# Fitting a minibinder to an archaeal acyltransferase

The site on this archaeal acyltransferase poses a problem of mixed chemistry. A strand edge offers backbone hydrogen bonds, while oily side chains that favor burial sit beside charged ones that favor water. A binder, here a 63-residue miniprotein, has to accommodate them all. Every structure and binding outcome below is a computed prediction, and none comes from an assay.

Target sequence: MAFKWMLFCQLYTPIRKILEIIPMGYVKIVYLRLLGMKIGKNTLLGGTIKDPCVTEIGNNTTMGEYAVLYAHIHNYAKETITIKKVRIGNNCIVGAGAIVMPGVVMEDNSVLGAGALATKNRVLEKNKAYGGNPAKEISSKGSKI

Starting binder: SKALAMFLIDKIQKENGIDEIEINLKPSAKEAAEHISKKVKLSEKNKRLLIRAIRILKQYGFN

Co-folded model of the target and the binder:
Amino acid sequence: MAFKWMLFCQLYTPIRKILEIIPMGYVKIVYLRLLGMKIGKNTLLGGTIKDPCVTEIGNNTTMGEYAVLYAHIHNYAKETITIKKVRIGNNCIVGAGAIVMPGVVMEDNSVLGAGALATKNRVLEKNKAYGGNPAKEISSKGSKI
Amino acid sequence: SKALAMFLIDKIQKENGIDEIEINLKPSAKEAAEHISKKVKLSEKNKRLLIRAIRILKQYGFN
Repeated sequence: MAFKWMLFCQLYTPIRKILEIIPMGYVKIVYLRLLGMKIGKNTLLGGTIKDPCVTEIGNNTTMGEYAVLYAHIHNYAKETITIKKVRIGNNCIVGAGAIVMPGVVMEDNSVLGAGALATKNRVLEKNKAYGGNPAKEISSKGSKI
Repeated sequence: SKALAMFLIDKIQKENGIDEIEINLKPSAKEAAEHISKKVKLSEKNKRLLIRAIRILKQYGFN
């Protein structure tokens, strides 16, 4: 470990330049698309996608670290599993640590604040911001003023 | 694998116009698939695929 790590560090400059051309987030995006996920252009995914093939994310959308998208939920008390596609539009923000439940739709330019919970089947309307658990609109008019 | 189960279920949902699917994991995979098949009127091929998908889901325990 130490010898290989030291060698890797000394080759750092040429390797770093190569990695800047192939961003690690791009590798994640390619992997998710191979698993069947529809992902738009210029989208950054810092969190966890539990169910890539039943999740769609549009262009220019940012998903923060530790955020989680669920297209399935297990009810252990009833011993059921529910599956419903998650759709996130263009120019959206999924805040760091936010949780998105099955069937959620985030319309274009909507924002889910850090740590917020979008509950099952919730529709986050375009150009609006939501926060809290459960997520509630954070004054859409205030965001423009 | 879990990915295979979700892929099969997504395919079945798309082919039958199912927006949301709830699967009861208490009964056997065959019984659970039969219940869904009656409700949605799945073809025999899709019922067999659903049985396979549910068996995988039961093995993996979901979070």

At the start, binder residues 20–23 form a strand alongside the target's T80–K84, and the binder's first helix lies over the target's D51, V54, H72 and I83. Each mutant is made from the best design so far and compared with it. Mutations always refer to the binder.

## 1. M6K and F62L

Q: Do M6K and F62L together reduce the binder's predicted affinity?

A: Yes, they reduce it. In the first helix, K6 forms a salt bridge with the target's D51 but gives up methionine's contact with target I83. Near the binder's end, L62 keeps target I81 but loses phenylalanine's contacts with target H72, H74 and Y76. The new charge pair may not repay the lost packing, though neither mutation can be blamed alone.

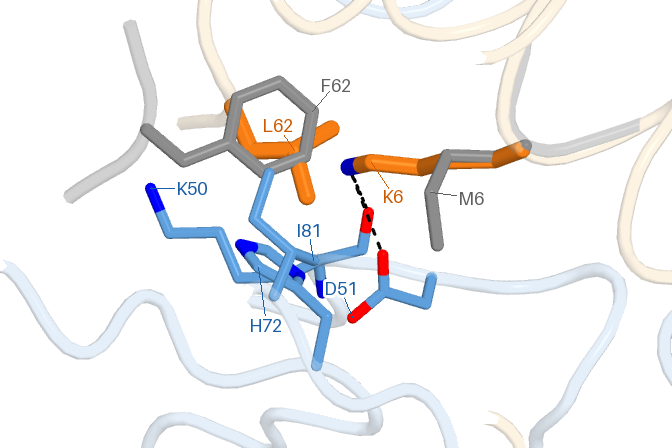
M6K and F62L near target K50, D51, H72 and I81, with old side chains gray, new ones orange and target residues blue, as in all the close-ups. Here and below, any dashes link polar atoms that lie close in one sampled model; the text follows the consensus of the predictions, so the two can differ.

## 2. I23M

Q: Up, down or flat: predicted binding after I23M?

A: Down. Like isoleucine, methionine at this strand position packs against target I81 and hydrogen-bonds to its backbone, although the binder's M6 loses touch with target D51. The contacts explain little. Perhaps a β-branched side chain steadies the strand better than a flexible one.

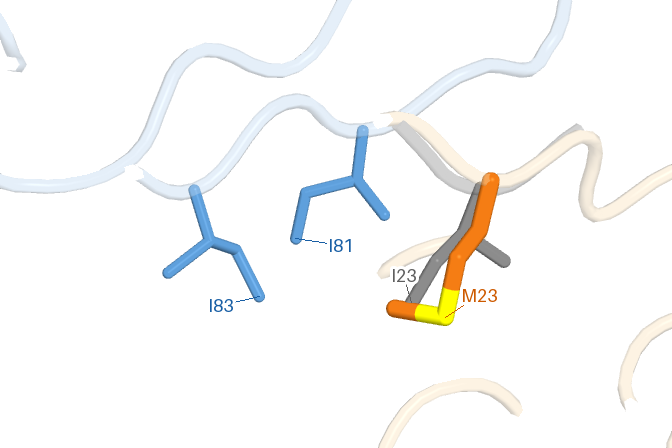
I23M beside target I81 and I83.

## 3. K26P

Q: Would I regret ordering K26P, going by the prediction?

A: Probably; modelled binding gets much worse. Proline still rests on target E79, as lysine did, but the binder's I23 and L57 both come away from target I81. Its rigid ring may reshape the loop that follows the strand, and it also removes a positive charge beside a glutamate.

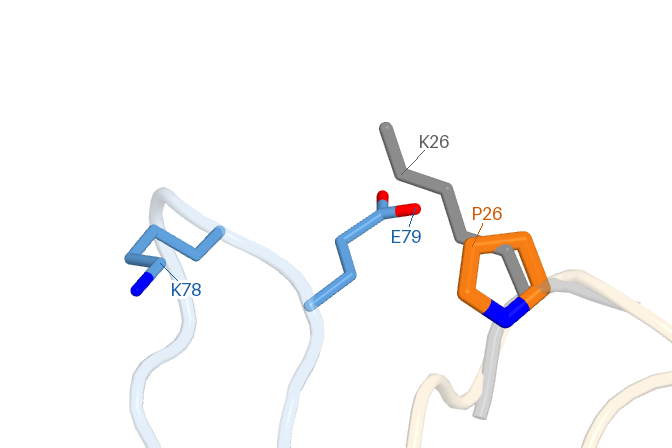
K26P near target K78 and E79.

## 4. N24D

Q: Does N24D lower the computed affinity?

A: No, it leaves it about as is. Both side chains only graze target E79 and T80 from the binder's strand. Nearby, the binder's E22 and K26 gain polar contacts with target K78 while its I23 loses packing on target I81, with no clear net effect. N24 stays.

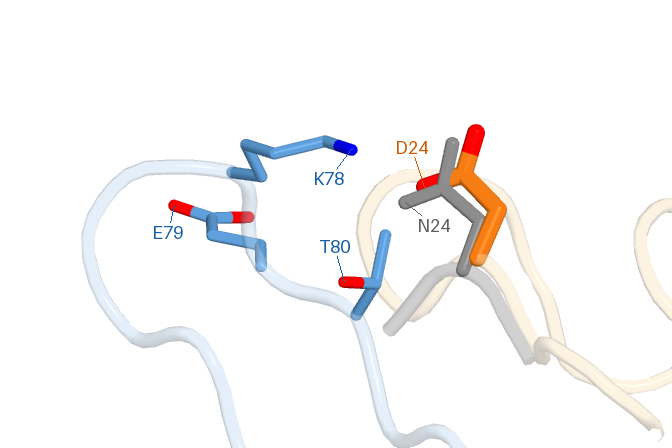
N24D near target K78, E79 and T80.

## 5. D19G and L25Y

Q: Which way does modelled binding move with D19G and L25Y?

A: Down. Glycine, in the loop before the strand, loses aspartate's salt bridge to target K84. Tyrosine, just after the strand, keeps the backbone bond to target E79 and the contact with I81, but trades target H74 for packing on E79 and T80. Either mutation could be responsible.

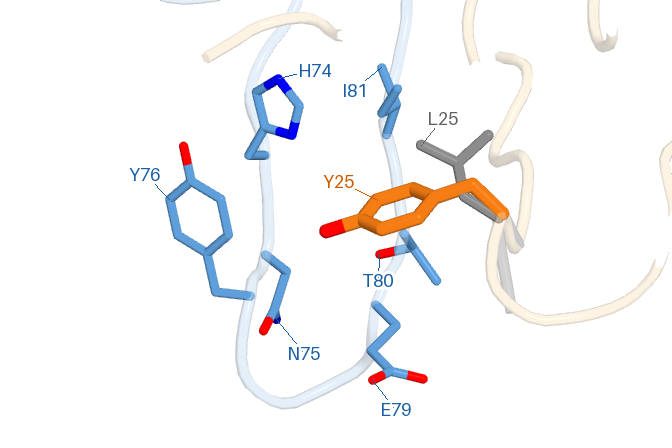
L25Y among target H74, Y76, E79, T80 and I81.

## 6. N24R

Q: Is N24R an order I'd regret, in terms of expected binding?

A: Not really; predicted binding is essentially unchanged. Arginine only brushes target E79 and T80, forming no salt bridge. Since position 24 accepts either charge, it probably contributes little to the interface. The best design so far stays as it is.

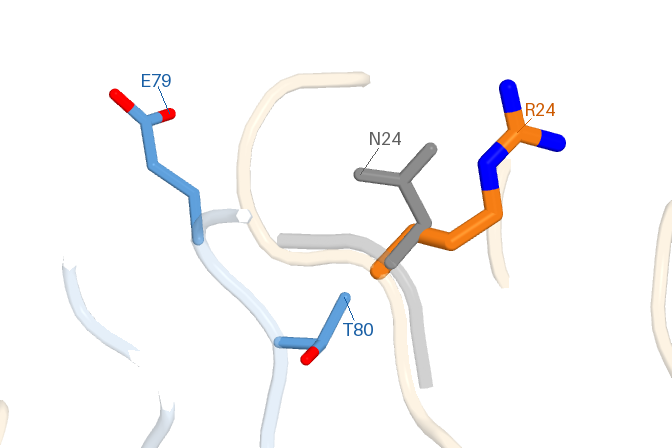
N24R near target E79 and T80.

## 7. L25H

Q: Does L25H weaken predicted binding?

A: Yes, greatly. Histidine keeps the backbone bond to target E79 and lies against E79 and T80, but it loses leucine's packing on target H74 and I81. The binder's L57 also leaves target I81. A polar ring seems a poor substitute for leucine on this oily patch.

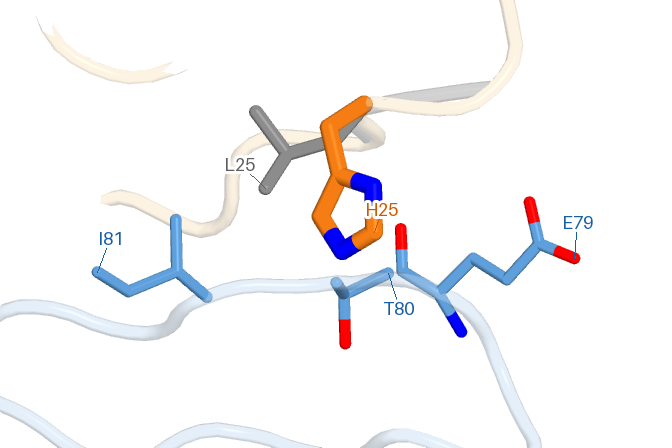
L25H beside target E79, T80 and I81.

## 8. E20K and L57F

Q: Up, down or flat: computed binding after E20K and L57F?

A: Down. At the start of the strand, K20 still lies against target T82 and K84, but glutamate's salt bridges to target K84 and K120 are gone. In the third helix, F57 reaches target I83 as well as I81. Placing a positive charge among lysines is a plausible cause, but the two mutations are not tested apart.

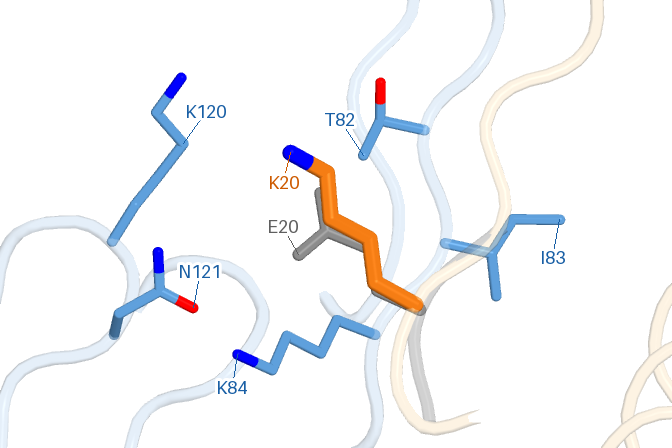
E20K near target T82, K84 and K120.

## 9. I21T and E22N

Q: Would the predictions make me regret ordering I21T with E22N?

A: Not really; modelled binding holds about level. T21 keeps the backbone bond to target I83 but loses isoleucine's packing there. N22 hydrogen-bonds to target T82, where glutamate engaged T80, and the binder's Q13 gains a bond to the backbone of target I83. Gains and losses may cancel, and neither mutation is kept.

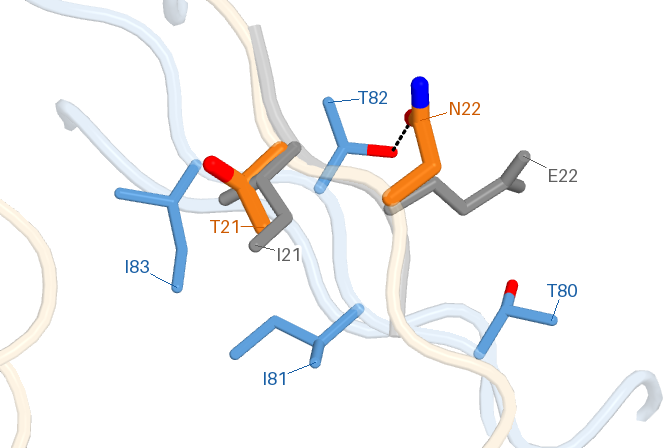
I21T and E22N along target T80, I81, T82 and I83.

## 10. D19A and L25F

Q: Do D19A and L25F reduce the expected affinity?

A: Yes, they reduce it. Alanine cannot make the salt bridge to target K84. Phenylalanine behaves as tyrosine did, lying on target E79, T80 and I81 while losing H74. All three rings tried at position 25 shift toward target T80, which suggests that leucine's shape fits better, though the mutation at 19 clouds this comparison.

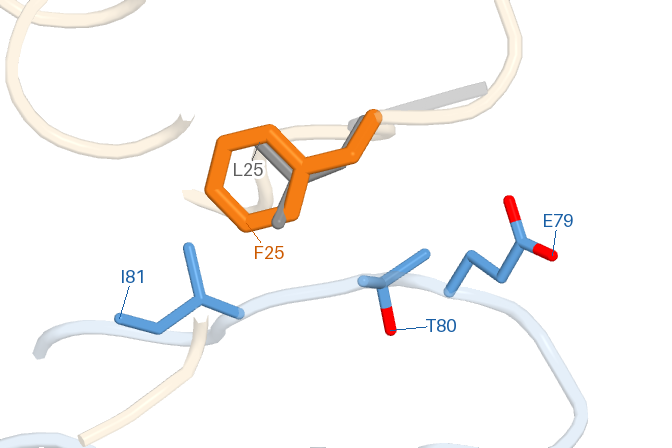
L25F beside target E79, T80 and I81.

## 11. D10Q

Q: Does predicted binding go up, go down or stay flat with D10Q?

A: Up. From the first helix, glutamine keeps aspartate's contact with target V54 and also reaches C53. A longer, neutral side chain probably suits these nonpolar residues better than a short acid does. An unfavorable approach between the binder's K14 and target K85 also disappears. D10Q is carried forward.

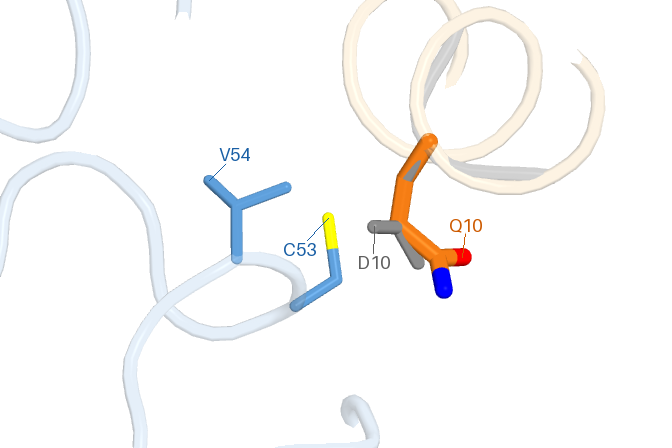
D10Q against target C53 and V54.

## 12. S1N

Q: Is S1N something I'd regret ordering, by the computed result?

A: Probably; predicted binding gets worse. In the best design so far, the serine at the binder's tip hydrogen-bonds to the backbone of target C9. Asparagine makes no lasting contact, so the loss of that small tether may account for the drop.

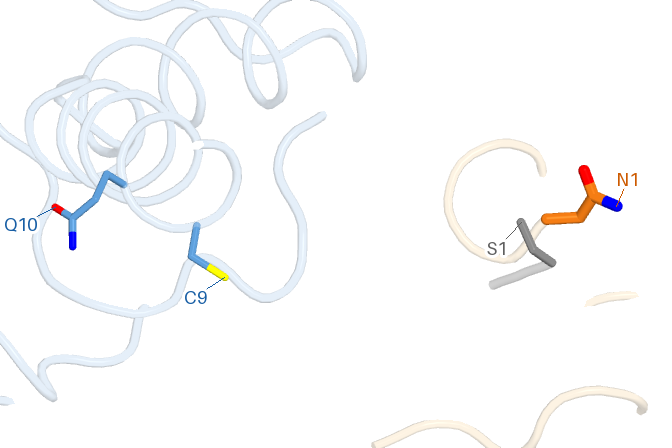
S1N near the target's C9 and Q10.

## 13. Q13F

Q: Does Q13F cost the binder any predicted affinity?

A: No, it raises it. Glutamine in the first helix hardly reached target I83, whereas phenylalanine packs against it, probably shielding more oily surface from water. The binder's D19 also gains a backbone bond to target K85, although its M6, F7 and E20 lose contact with target D51, C53 and T82, respectively. Q13F joins D10Q in the best design so far.

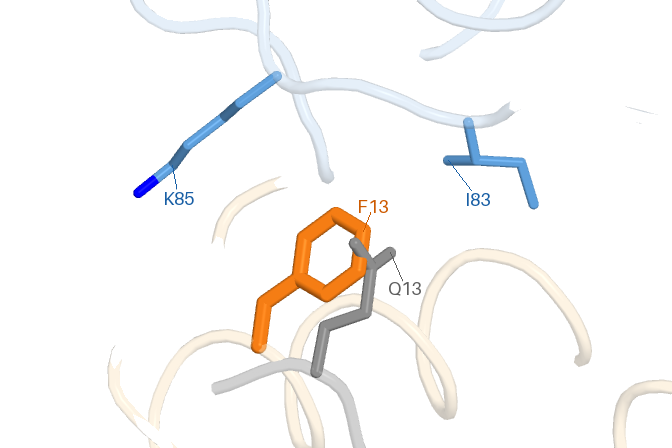
Q13F beside target I83 and K85.

## 14. D19G

Q: Up, down or flat: modelled binding after D19G on its own?

A: Far down. The backbone bond to target K85 survives, so the residue's own contacts do not explain the drop. Elsewhere, the binder's I9 leaves target I83 and its I23 leaves target I81, despite some new contacts from the first helix. Every mutant lacking D19 has fared worse, so aspartate may help organize the loop leading into the strand.

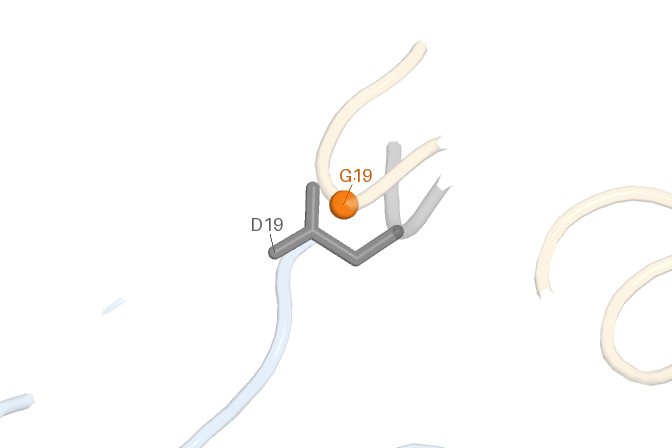
D19G, with no target residue near enough to draw.

## 15. F62V

Q: Would I regret ordering F62V, as far as predicted binding goes?

A: Not really; it is about unchanged in the model. By now the binder's F62 packs only on target H74, and valine makes no persistent contact. The ring appears dispensable in this design, but with nothing gained, F62 stays.

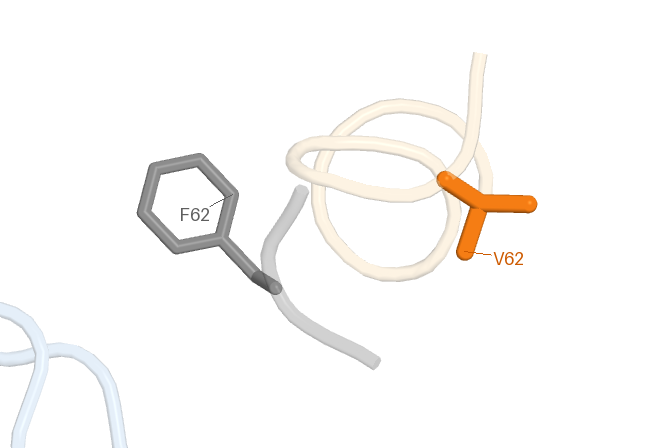
F62V, with no target residue close enough to show.

## 16. I9L and F62K

Q: Do I9L and F62K lower the modelled affinity?

A: Yes, sharply. L9 packs on target I83 from the first helix, just as isoleucine did, while K62 loses target H74. Valine lost that same contact without harm, so the contacts leave the drop unexplained. The altered shape at 9, the new charge at 62, or both could be at fault.

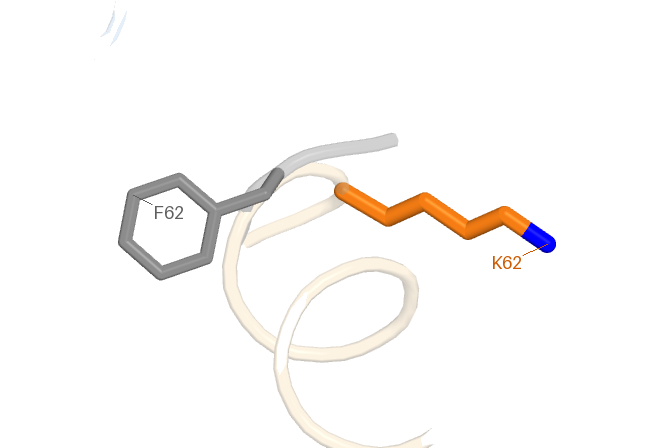
F62K, with no target residue within drawing range.

## 17. I21Q

Q: Where does predicted binding go after I21Q: up, down or nowhere?

A: Down, a long way. Glutamine keeps the backbone bond to target I83 but loses the side-chain packing, and the binder's I23 comes off target I81. Threonine also lost the I83 packing yet was tolerated alongside E22N in an earlier design. The β-branched shape shared by threonine and isoleucine may therefore matter, as it favors strands.

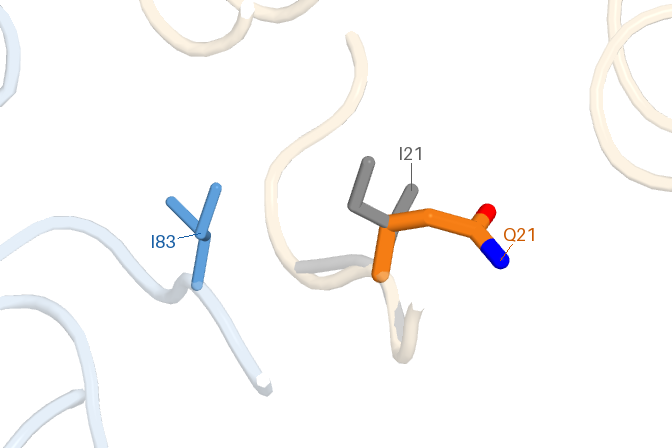
I21Q beside target I83.

## 18. F13E

Q: Is F13E an order I'd regret, judging by modelled binding?

A: Probably; the prediction gets much worse. Glutamate scarcely meets target I83, where phenylalanine packed. The binder's Q10 loses target C53, and its D19 swaps the backbone bond to target K85 for a salt bridge with K84. Together with the glutamine result, this suggests that position 13 is best filled by a large nonpolar side chain.

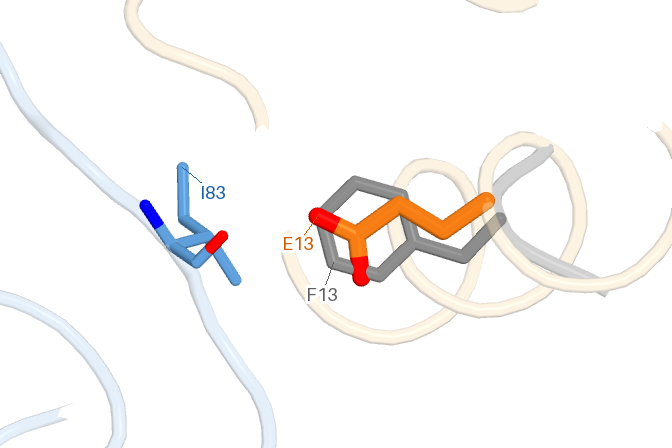
F13E near target I83.

## 19. A3H and F7R

Q: Do A3H and F7R reduce the predicted affinity?

A: No, they raise it. Both original residues, in the first helix, only skimmed target C53. R7 now packs on C53 and hydrogen-bonds to the backbone of target L35, while H3 makes no stable contact. Arginine's long stem and polar tip offer the likelier explanation, but neither mutation is tested alone. Both are kept.

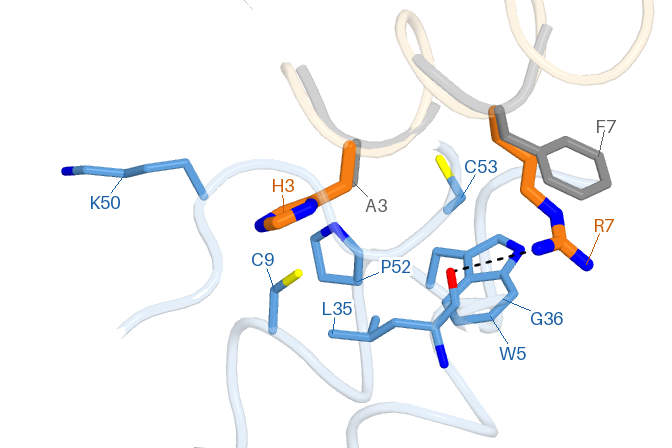
F7R and A3H near target C9, L35, G36, P52 and C53.

## The resulting design

The best design overall carries A3H, F7R, D10Q and Q13F, all in the first helix. It is predicted to bind far better than the starting binder, and its interface is modelled with confidence.

Final binder: SKHLAMRLIQKIFKENGIDEIEINLKPSAKEAAEHISKKVKLSEKNKRLLIRAIRILKQYGFN

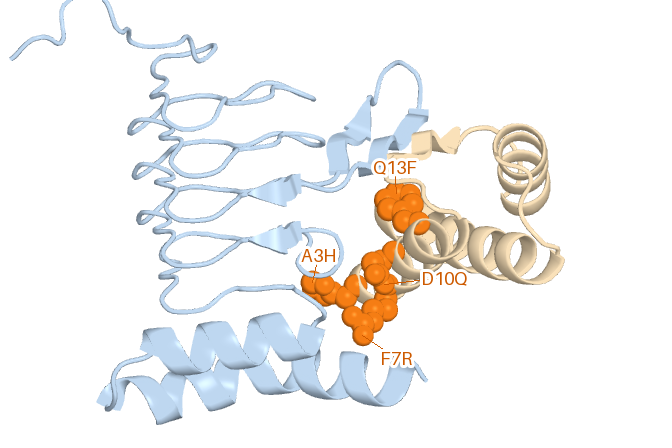
The whole final complex, with the target pale blue, the binder pale orange and the side chains that differ from the start as orange spheres.

## What this target wants

The predictions favor a binder that pairs with the target's strand and covers its isoleucines. The binder's D19, I21, I23 and L25 make backbone bonds to target K85, I83, I81 and E79, respectively. Its M6, I9, F13 and I21 surround target I83, while its I23, L25 and L57 cover target I81. The favored side chains are β-branched at 21 and 23, leucine at 25, and large and nonpolar at 13, where phenylalanine also reaches target V54.

Around that core, the predictions favor a neutral glutamine at 10 against target C53 and V54, and arginine at 7, tested only with H3, reaching the backbone of target L35. They support keeping serine at 1, aspartate at 19 and probably glutamate at 20, which pairs with target K84. Position 24 tolerates either charge, and position 62 can do without its ring.

The largest predicted losses from single mutations mark what to avoid: glutamate at 13, glycine at 19, glutamine at 21, histidine at 25 and proline at 26. Methionine at 23 is also disfavored. Lysine at 6, 20 or 62, aromatic rings at 25 or 57, and leucine at 9 call for caution, though lysine, leucine, phenylalanine and tyrosine were tried at these positions only in paired mutants.